# Nanobody variants against acyl carrier protein

The target was acyl carrier protein from Pseudomonadota.

Target sequence: MTNEEQSRTDIRRFVLEDLLLNDAASMPKDDESFLDTGTIDSTGVLEIVMFLEQSYKFKVLDRELVPENLDSIDRLVDFVKRKTHAA

Starting nanobody, numbered sequentially along the chain: QVKLQESGGGLVQPGGSLRLSCASSVPISSLDVMGWYRQAPGKQRELVAGISTNRRTLYADSVKGRFTISRDDAKNTVFLQMNSLTTEDTAVYYCNAFIAGKKEFPLYWGQGTQVTVSS

Computed backbone of the complex, before any changes:
Amino acid sequence: MTNEEQSRTDIRRFVLEDLLLNDAASMPKDDESFLDTGTIDSTGVLEIVMFLEQSYKFKVLDRELVPENLDSIDRLVDFVKRKTHAA
Amino acid sequence: QVKLQESGGGLVQPGGSLRLSCASSVPISSLDVMGWYRQAPGKQRELVAGISTNRRTLYADSVKGRFTISRDDAKNTVFLQMNSLTTEDTAVYYCNAFIAGKKEFPLYWGQGTQVTVSS
């Protein structure tokens, strides 16, 4: 399993278990916006940041706190890839 | 622009309590999330607690059960009640707000208030 495949698996689990409280019927597609679909409210943005920092040992900078990095499973996978491969 | 002003910091003995306040220059109902961060000397700033307009709350594990965030929309103010303080809670505490927009999350910071827990 590649690092990207593992991150996607971990992120999907977080979304299902922590954001959706195991309501699998509400699970978004990987490219669907969390905010548009109601997967999270605005507090959920902070829950996502806490998950990332604890799981991957990096800090989310103020300028990185944007929907392009955080507002879907695909965006989270891409963000983790960028942060963990940064020099 | 949005201006946030913290108050209520100070010196307190271990086991003591403090209540921080954050006053906003705009109605806090217009800010999707407000919260408290802290930065201890030599450490990165960390989230302490957050609260949304629908009053959902979030706490860092290190403060759960000891700290309570609340909001009073009529007073335009967010509070952090800090109980059972230890020296590990010594830090500058910052009020923060953001709006969860579709294209950006506008982010606002207060100036900070010092909390010192010392014998």
């Amino acid at each position: 399993m590649t690092n990207e495949e593992q991150s996607r698996t971990d992120i999907r689990r977080f979304v299902l278990e922590d954001l959706l409280l195991n309501d699998a019927a509400s699970m978004p597609k990987d490219d669907e916006s969390f905010l548009d679909t109601g997967t999270i409210d605005s507090t959920g943005v902070l829950e996502i940041v806490m998950f990332l920092e604890q799981s991957y040992k990096f800090k989310v900078l103020d300028r990185e706190l944007v929907p392009e990095n955080l507002d879907s499973i695909d965006r989270l996978v891409d963000f983790v890839k960028r942060k963990t491969h940064a020099a | 622009q949005v201006k946030l002003q913290e108050s209520g910091g100070g010196l307190v003995q271990p086991g003591g309590s403090l209540r921080l306040s954050c006053a906003s220059s705009v109605p806090i109902s217009s800010l999707d999330v407000m919260g408290w961060y802290r930065q201890a000397p030599g450490k990165q700033r960390e989230l302490v607690a957050g609260i949304s307009t629908n009053r959902r709350t979030l706490y860092a594990d290190s403060v759960k059960g000891r700290f309570t965030i609340s909001r009073d929309d009529a007073k335009n103010t967010v509070f952090l009640q800090m109980n059972s303080l230890t020296t590990e809670d010594t830090a500058v505490y910052y009020c923060n707000a953001f709006i969860a927009g579709k294209k950006e999350f506008p982010l606002y910071w207060g100036q900070g208030t010092q909390v010192t827990v010392s014998s």

All structures and binding outcomes here were computed rather than measured.

Trial 1. G101S/K102S changed the binder's CDR3, where Gly101 grazed target Leu35 and Pro67 and Lys102 formed a salt bridge with target Asp36. With both changes made, binding was predicted to be better, and the variant became the running best. Ser101 remained peripheral, while Ser102 hydrogen-bonded to Asp36 and binder Asp32 gained a hydrogen bond to target Ser42. A short polar side chain apparently sufficed beside Asp36, though neither change could be credited alone.

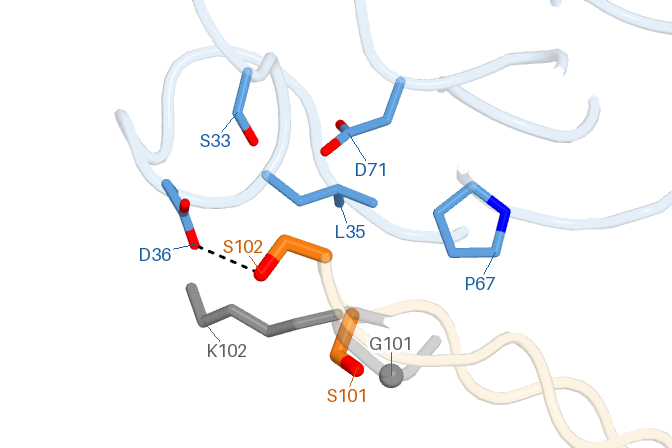
G101S/K102S near target Leu35, Asp36 and Pro67, with old side chains gray, new ones orange and target residues blue. Here and below, any dashes link polar atoms that lie close in one sampled model; the description keeps to bonds found in a majority of the models.

Trial 2. S30N/F105M replaced Ser30 in CDR1, which had no steady contact, and Phe105 in CDR3, which lay against target Leu35, Val45, Leu65, Val66, Pro67 and Leu70. Predicted binding went down sharply. No reliable pose emerged, so contacts could not show which change was responsible.

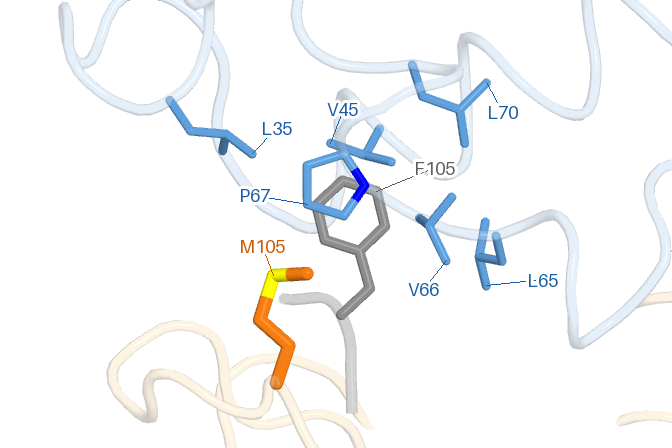
F105M overlaid on the earlier pose, near target Val45, Leu65 and Leu70.

Trial 3. L31F/F105M paired the same replacement of Phe105 with a change at CDR1 Leu31, which had no lasting target contact. The modelled complex bound far less tightly than the running best. Its arrangement was uncertain. A bulkier residue may have disturbed CDR1, but its effect could not be separated from that of Met105.

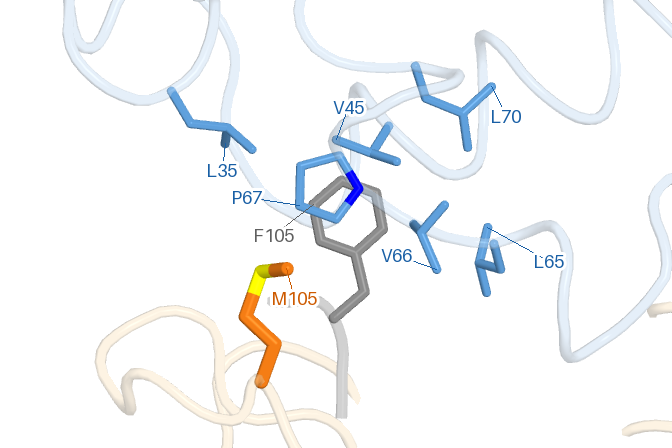
F105M overlaid on the earlier pose, beside target Leu35, Val66 and Pro67.

Trial 4. R56Y/S101G changed CDR2 Arg56, which formed salt bridges with target Asp41 and Glu47 and touched Thr43, and reverted the peripheral Ser101. The variant behaved as a severely compromised binder in the prediction. It had no dependable pose. Tyrosine offers no positive charge to the acidic pair, a plausible cost, though the reversion may also have mattered.

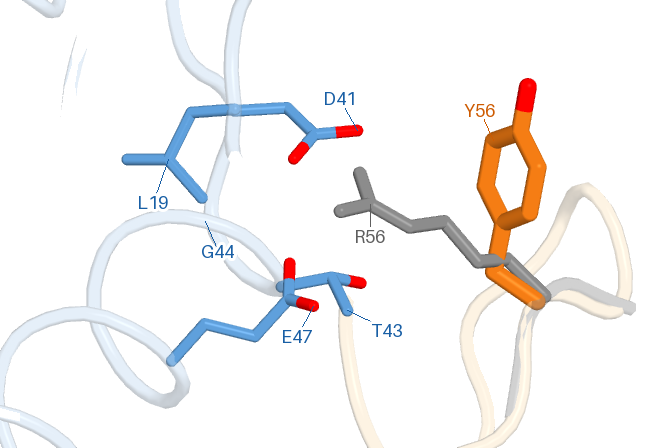
R56Y overlaid on the earlier pose, near target Asp41, Thr43 and Glu47.

Trial 5. V33N/E104L replaced CDR1 Val33, which rested on target Ser42, Thr43 and Leu46, and CDR3 Glu104, which brushed target Pro67. With these changes, binding was likely to be comparable, and the running best was kept. Asn33 hydrogen-bonded to Ser42 and Thr43 but left Leu46, while Leu104 stayed marginal. The new polar bonds may have roughly offset the lost nonpolar packing.

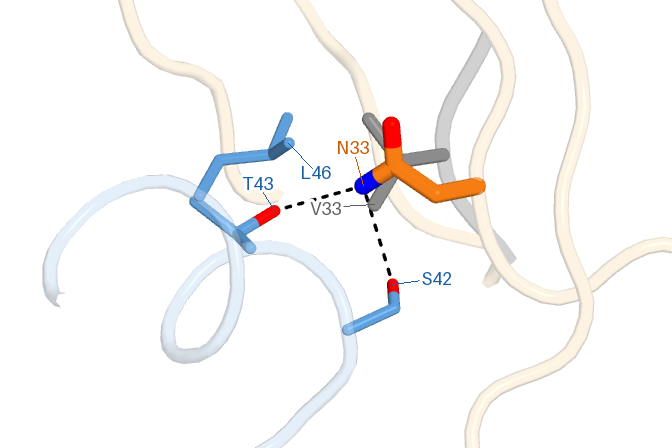
V33N beside target Ser42, Thr43 and Leu46.

Trial 6. V33L/R56K altered the binder's Val33, on target Ser42, Thr43 and Leu46, and its Arg56, between target Asp41 and Glu47. Computed binding fell steeply. The variant could not be placed with confidence. Leucine may have crowded its site, or lysine, though positive, may have spanned two carboxylates less well than arginine's broad guanidinium group.

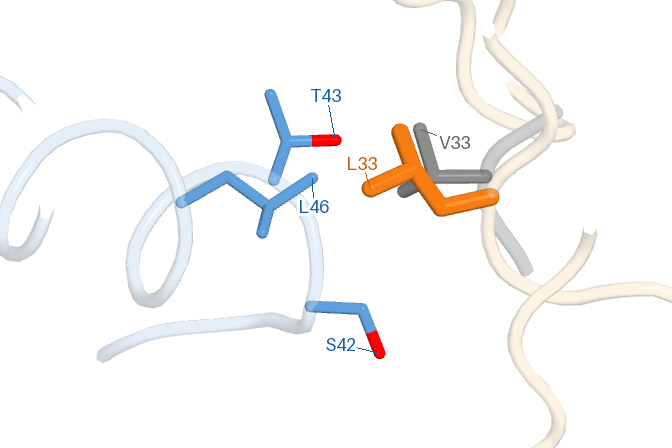
V33L overlaid on the earlier pose, near target Ser42, Thr43 and Leu46.

Trial 7. K103L/L107Q changed CDR3 Lys103, which only skimmed target Pro67, and Leu107, which packed against target Asp62 and Leu65. The complex was predicted to bind much less tightly than the running best. Leu103 still skimmed Pro67, while Gln107 hydrogen-bonded to the Asp62 backbone and lost Leu65, and the pose shifted. A polar amide was probably a poor substitute for nonpolar cover on Leu65.

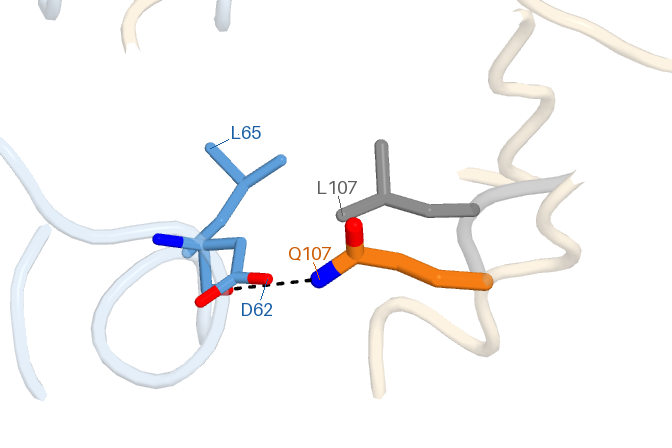
L107Q beside target Asp62 and Leu65.

Trial 8. F98H/S102A replaced CDR3 Phe98, which contacted target Ser42, Val45, Leu46 and Leu65, and Ser102, the hydrogen-bond partner of target Asp36. The variant was modelled as a much weaker binder. No trustworthy pose was found. Histidine would bring polarity to a largely hydrophobic surface and alanine lacks the hydroxyl, so either could have contributed.

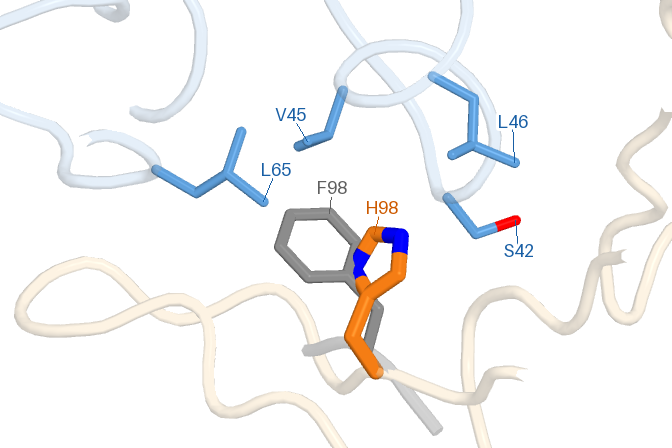
F98H near target Ser42, Val45, Leu46 and Leu65.

Trial 9. D32N/K103N changed CDR1 Asp32, hydrogen-bonded to target Ser42, and Lys103, at the edge of target Pro67. With both made, binding was expected to be far poorer. The pose was unresolved. Asparagine accepts hydrogen bonds less strongly than aspartate, which may have mattered at Ser42, but a role for Lys103 could not be excluded.

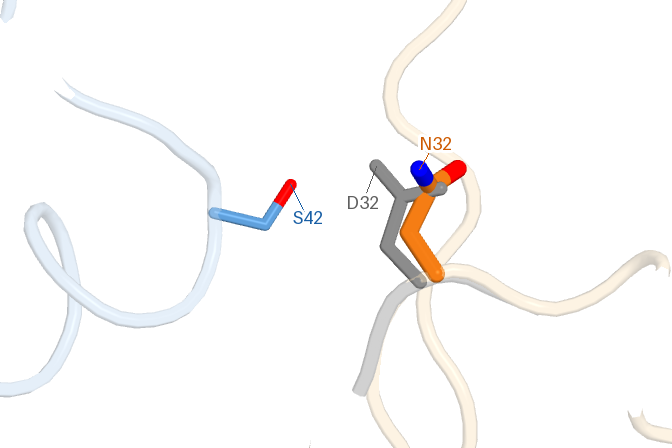
D32N overlaid on the earlier pose, beside target Ser42.

Trial 10. F98D/S101D replaced the binder's Phe98, against target Ser42, Val45, Leu46 and Leu65, and its Ser101, just reaching target Leu35 and Pro67. Predicted binding dropped a long way. No credible pose remained. Burying a carboxylate against nonpolar side chains is costly, and two added negative charges probably suited this acidic target badly.

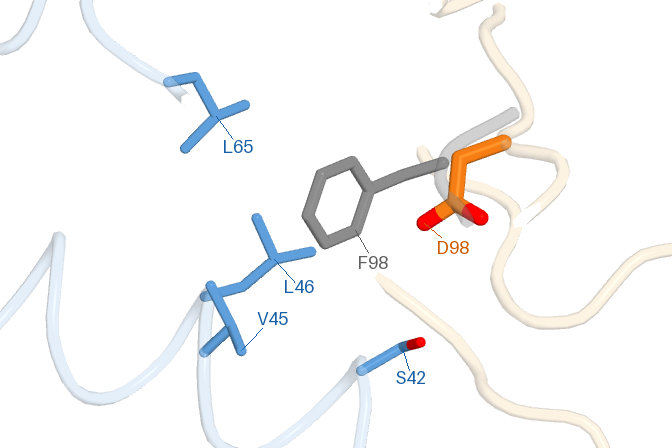
F98D overlaid on the earlier pose, near target Val45, Leu46 and Leu65.

Trial 11. R56N/E104L changed Arg56, the binder's link to target Asp41 and Glu47, and Glu104, lightly touching target Pro67. The computed complex bound far less tightly than the running best. Asn56 made a hydrogen bond to Asp41, but both salt bridges were gone, as were several binder contacts with target Ser42. Leu104 stayed marginal and had been tolerated in trial 5, so losing the arginine was the likelier cause.

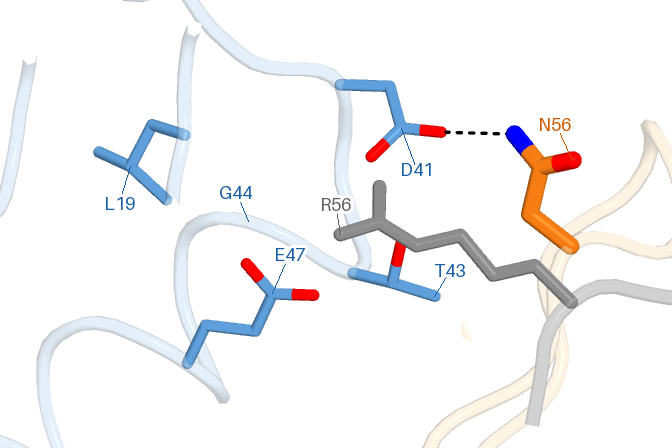
R56N near target Asp41, Thr43 and Glu47.

Trial 12. S101L/F105W enlarged the binder's peripheral Ser101 and its Phe105, which covered the target's hydrophobic patch from Leu35 to Leu70. The variant behaved as a compromised binder in the model. Trp105 kept that patch and reached target Asp71, and Leu101 only brushed Pro67, but binder Arg56 lost its salt bridge to target Glu47. The added bulk may have nudged the binder away from contacts elsewhere.

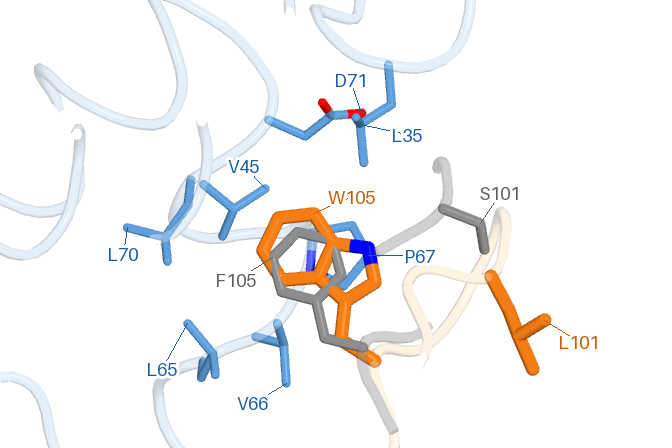
S101L/F105W near target Leu35, Pro67, Leu70 and Asp71.

Trial 13. E104V/F105M replaced the binder's Glu104, at the margin of target Pro67, and Phe105, on the hydrophobic patch. With this pair, binding was predicted to be better, and the variant became the running best. Val104 stayed marginal, while Met105 packed against target Val45, Leu65, Val66, Pro67 and Leu70, giving up Leu35. Removing a negative charge may have helped the flexible methionine settle. Since F105M also appeared in trials 2 and 3, its value seemed to depend on the accompanying change.

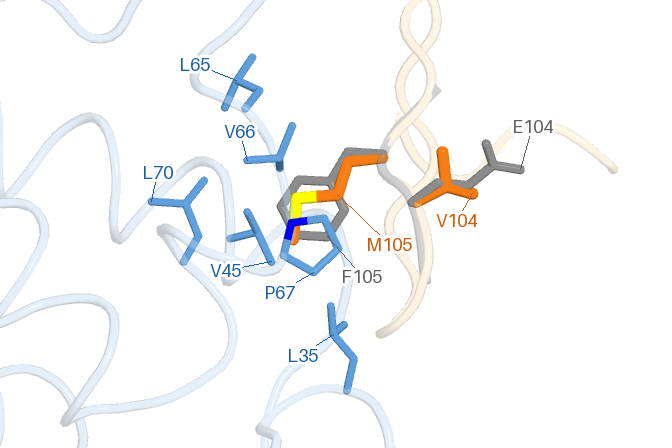
E104V/F105M near target Val45, Leu65, Val66, Pro67 and Leu70.

Trial 14. V33S/M105V shrank the binder's Val33, on target Ser42, Thr43 and Leu46, and its Met105, on the hydrophobic patch. Modelled binding went down heavily. The prediction settled on no clear pose. Valine was probably too short to span the patch, and serine may have left a gap beside Leu46.

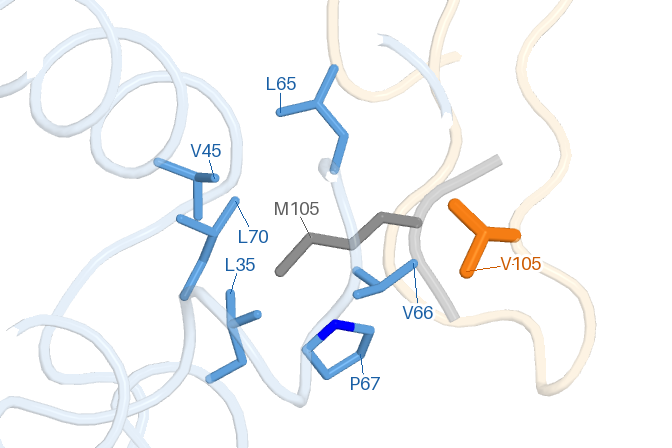
M105V overlaid on the earlier pose, near target Val45, Leu65 and Leu70.

Trial 15. D32S/V33L changed adjacent CDR1 residues: Asp32, bonded to target Ser42, and Val33, against target Ser42, Thr43 and Leu46. The complex was expected to bind much less tightly than the running best. Its pose was unreliable. As in trial 6, leucine may have been too large, although the missing carboxylate was also a candidate.

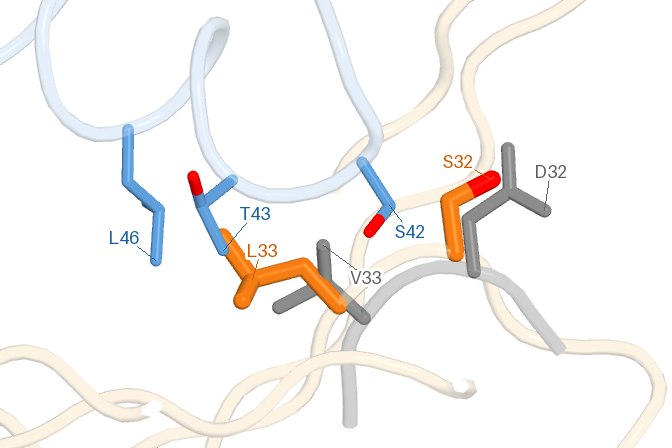
D32S/V33L beside target Ser42, Thr43 and Leu46.

Trial 16. F98L/M105Y replaced the binder's Phe98, on target Ser42, Val45 and Leu46, and the nearby Met105 on the patch. The variant was predicted to be a badly compromised binder. Tyr105 covered the patch and regained target Leu35, but Leu98 barely reached Val45, and binder Asp32 and Ala100 lost their hydrogen bonds to Ser42. Leucine probably could not fill the space left by the ring.

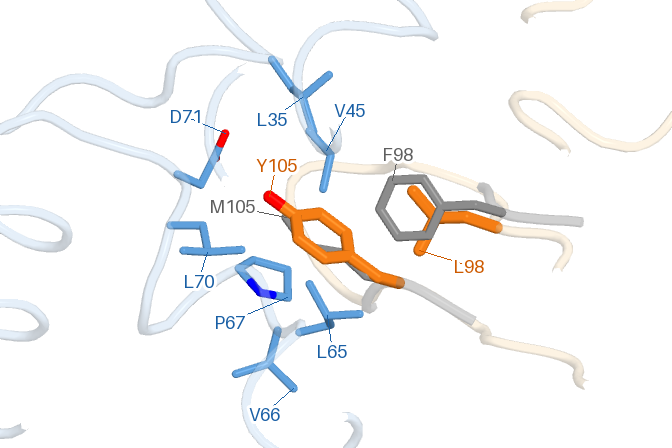
F98L/M105Y near target Leu35, Val45, Leu65 and Leu70.

Trial 17. S101G/M105F restored two starting residues in place of Ser101, which grazed target Leu35 and Pro67, and Met105, on the patch. With these reversions, binding was likely to be far poorer. Phe105 regained Leu35 but missed target Leu70, and the binder lost contacts with target Ser42 and Thr43. Phenylalanine had served in trial 1, so a looser loop with Gly101 was a possible explanation.

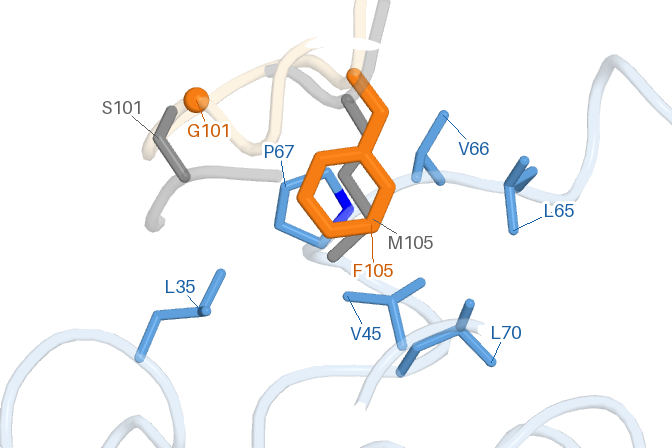
S101G/M105F near target Leu35, Pro67 and Leu70.

Trial 18. P106L/L107M changed CDR3 Pro106, which had no steady target contact, and Leu107, against target Asp62 and Leu65. Predicted binding went up, and the variant became the running best. Leu106 made no stable contact either, and Met107 kept only Leu65. The contacts did not explain the gain, though removing proline may have relaxed the loop.

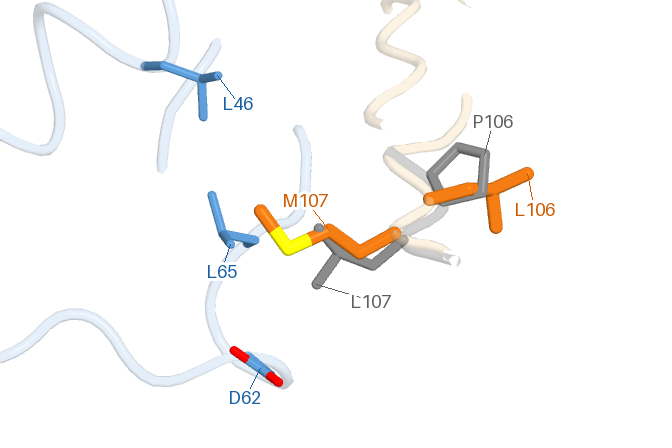
P106L/L107M near target Leu46, Asp62 and Leu65.

The best design overall carried G101S/K102S/E104V/F105M/P106L/L107M, from trials 1, 13 and 18. It had a confidently modelled interface and was predicted to bind far better than the start.

Final sequence: QVKLQESGGGLVQPGGSLRLSCASSVPISSLDVMGWYRQAPGKQRELVAGISTNRRTLYADSVKGRFTISRDDAKNTVFLQMNSLTTEDTAVYYCNAFIASSKVMLMYWGQGTQVTVSS

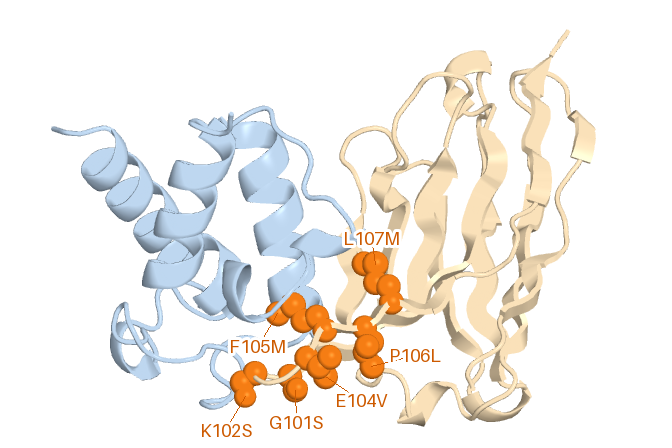
The final complex, with the target pale blue, the binder pale orange and side chains that differ from the start as orange spheres.

Against this target, the predictions favored nonpolar cover flanked by polar anchors. The binder's Phe98 lay on target Val45 and Leu46, a long hydrophobic residue at 105 spanned target Val45, Leu65, Val66, Pro67 and Leu70, and leucine or methionine at 107 covered target Leu65. For anchors, they favored binder Arg56 at target Asp41 and Glu47, Asp32 and the Ala100 backbone at target Ser42, and Ser102 at target Asp36. Binder position 33 accepted valine or asparagine, and the best design had serine at 101.

Because changes came in pairs, the lessons for single positions remained inferences. The predictions argued against replacing the binder's Asp32, Arg56 or Phe98, and against leucine or serine at 33, valine at 105 and glutamine at 107. Larger rings at 105 added contacts, but those variants were still predicted to bind less well.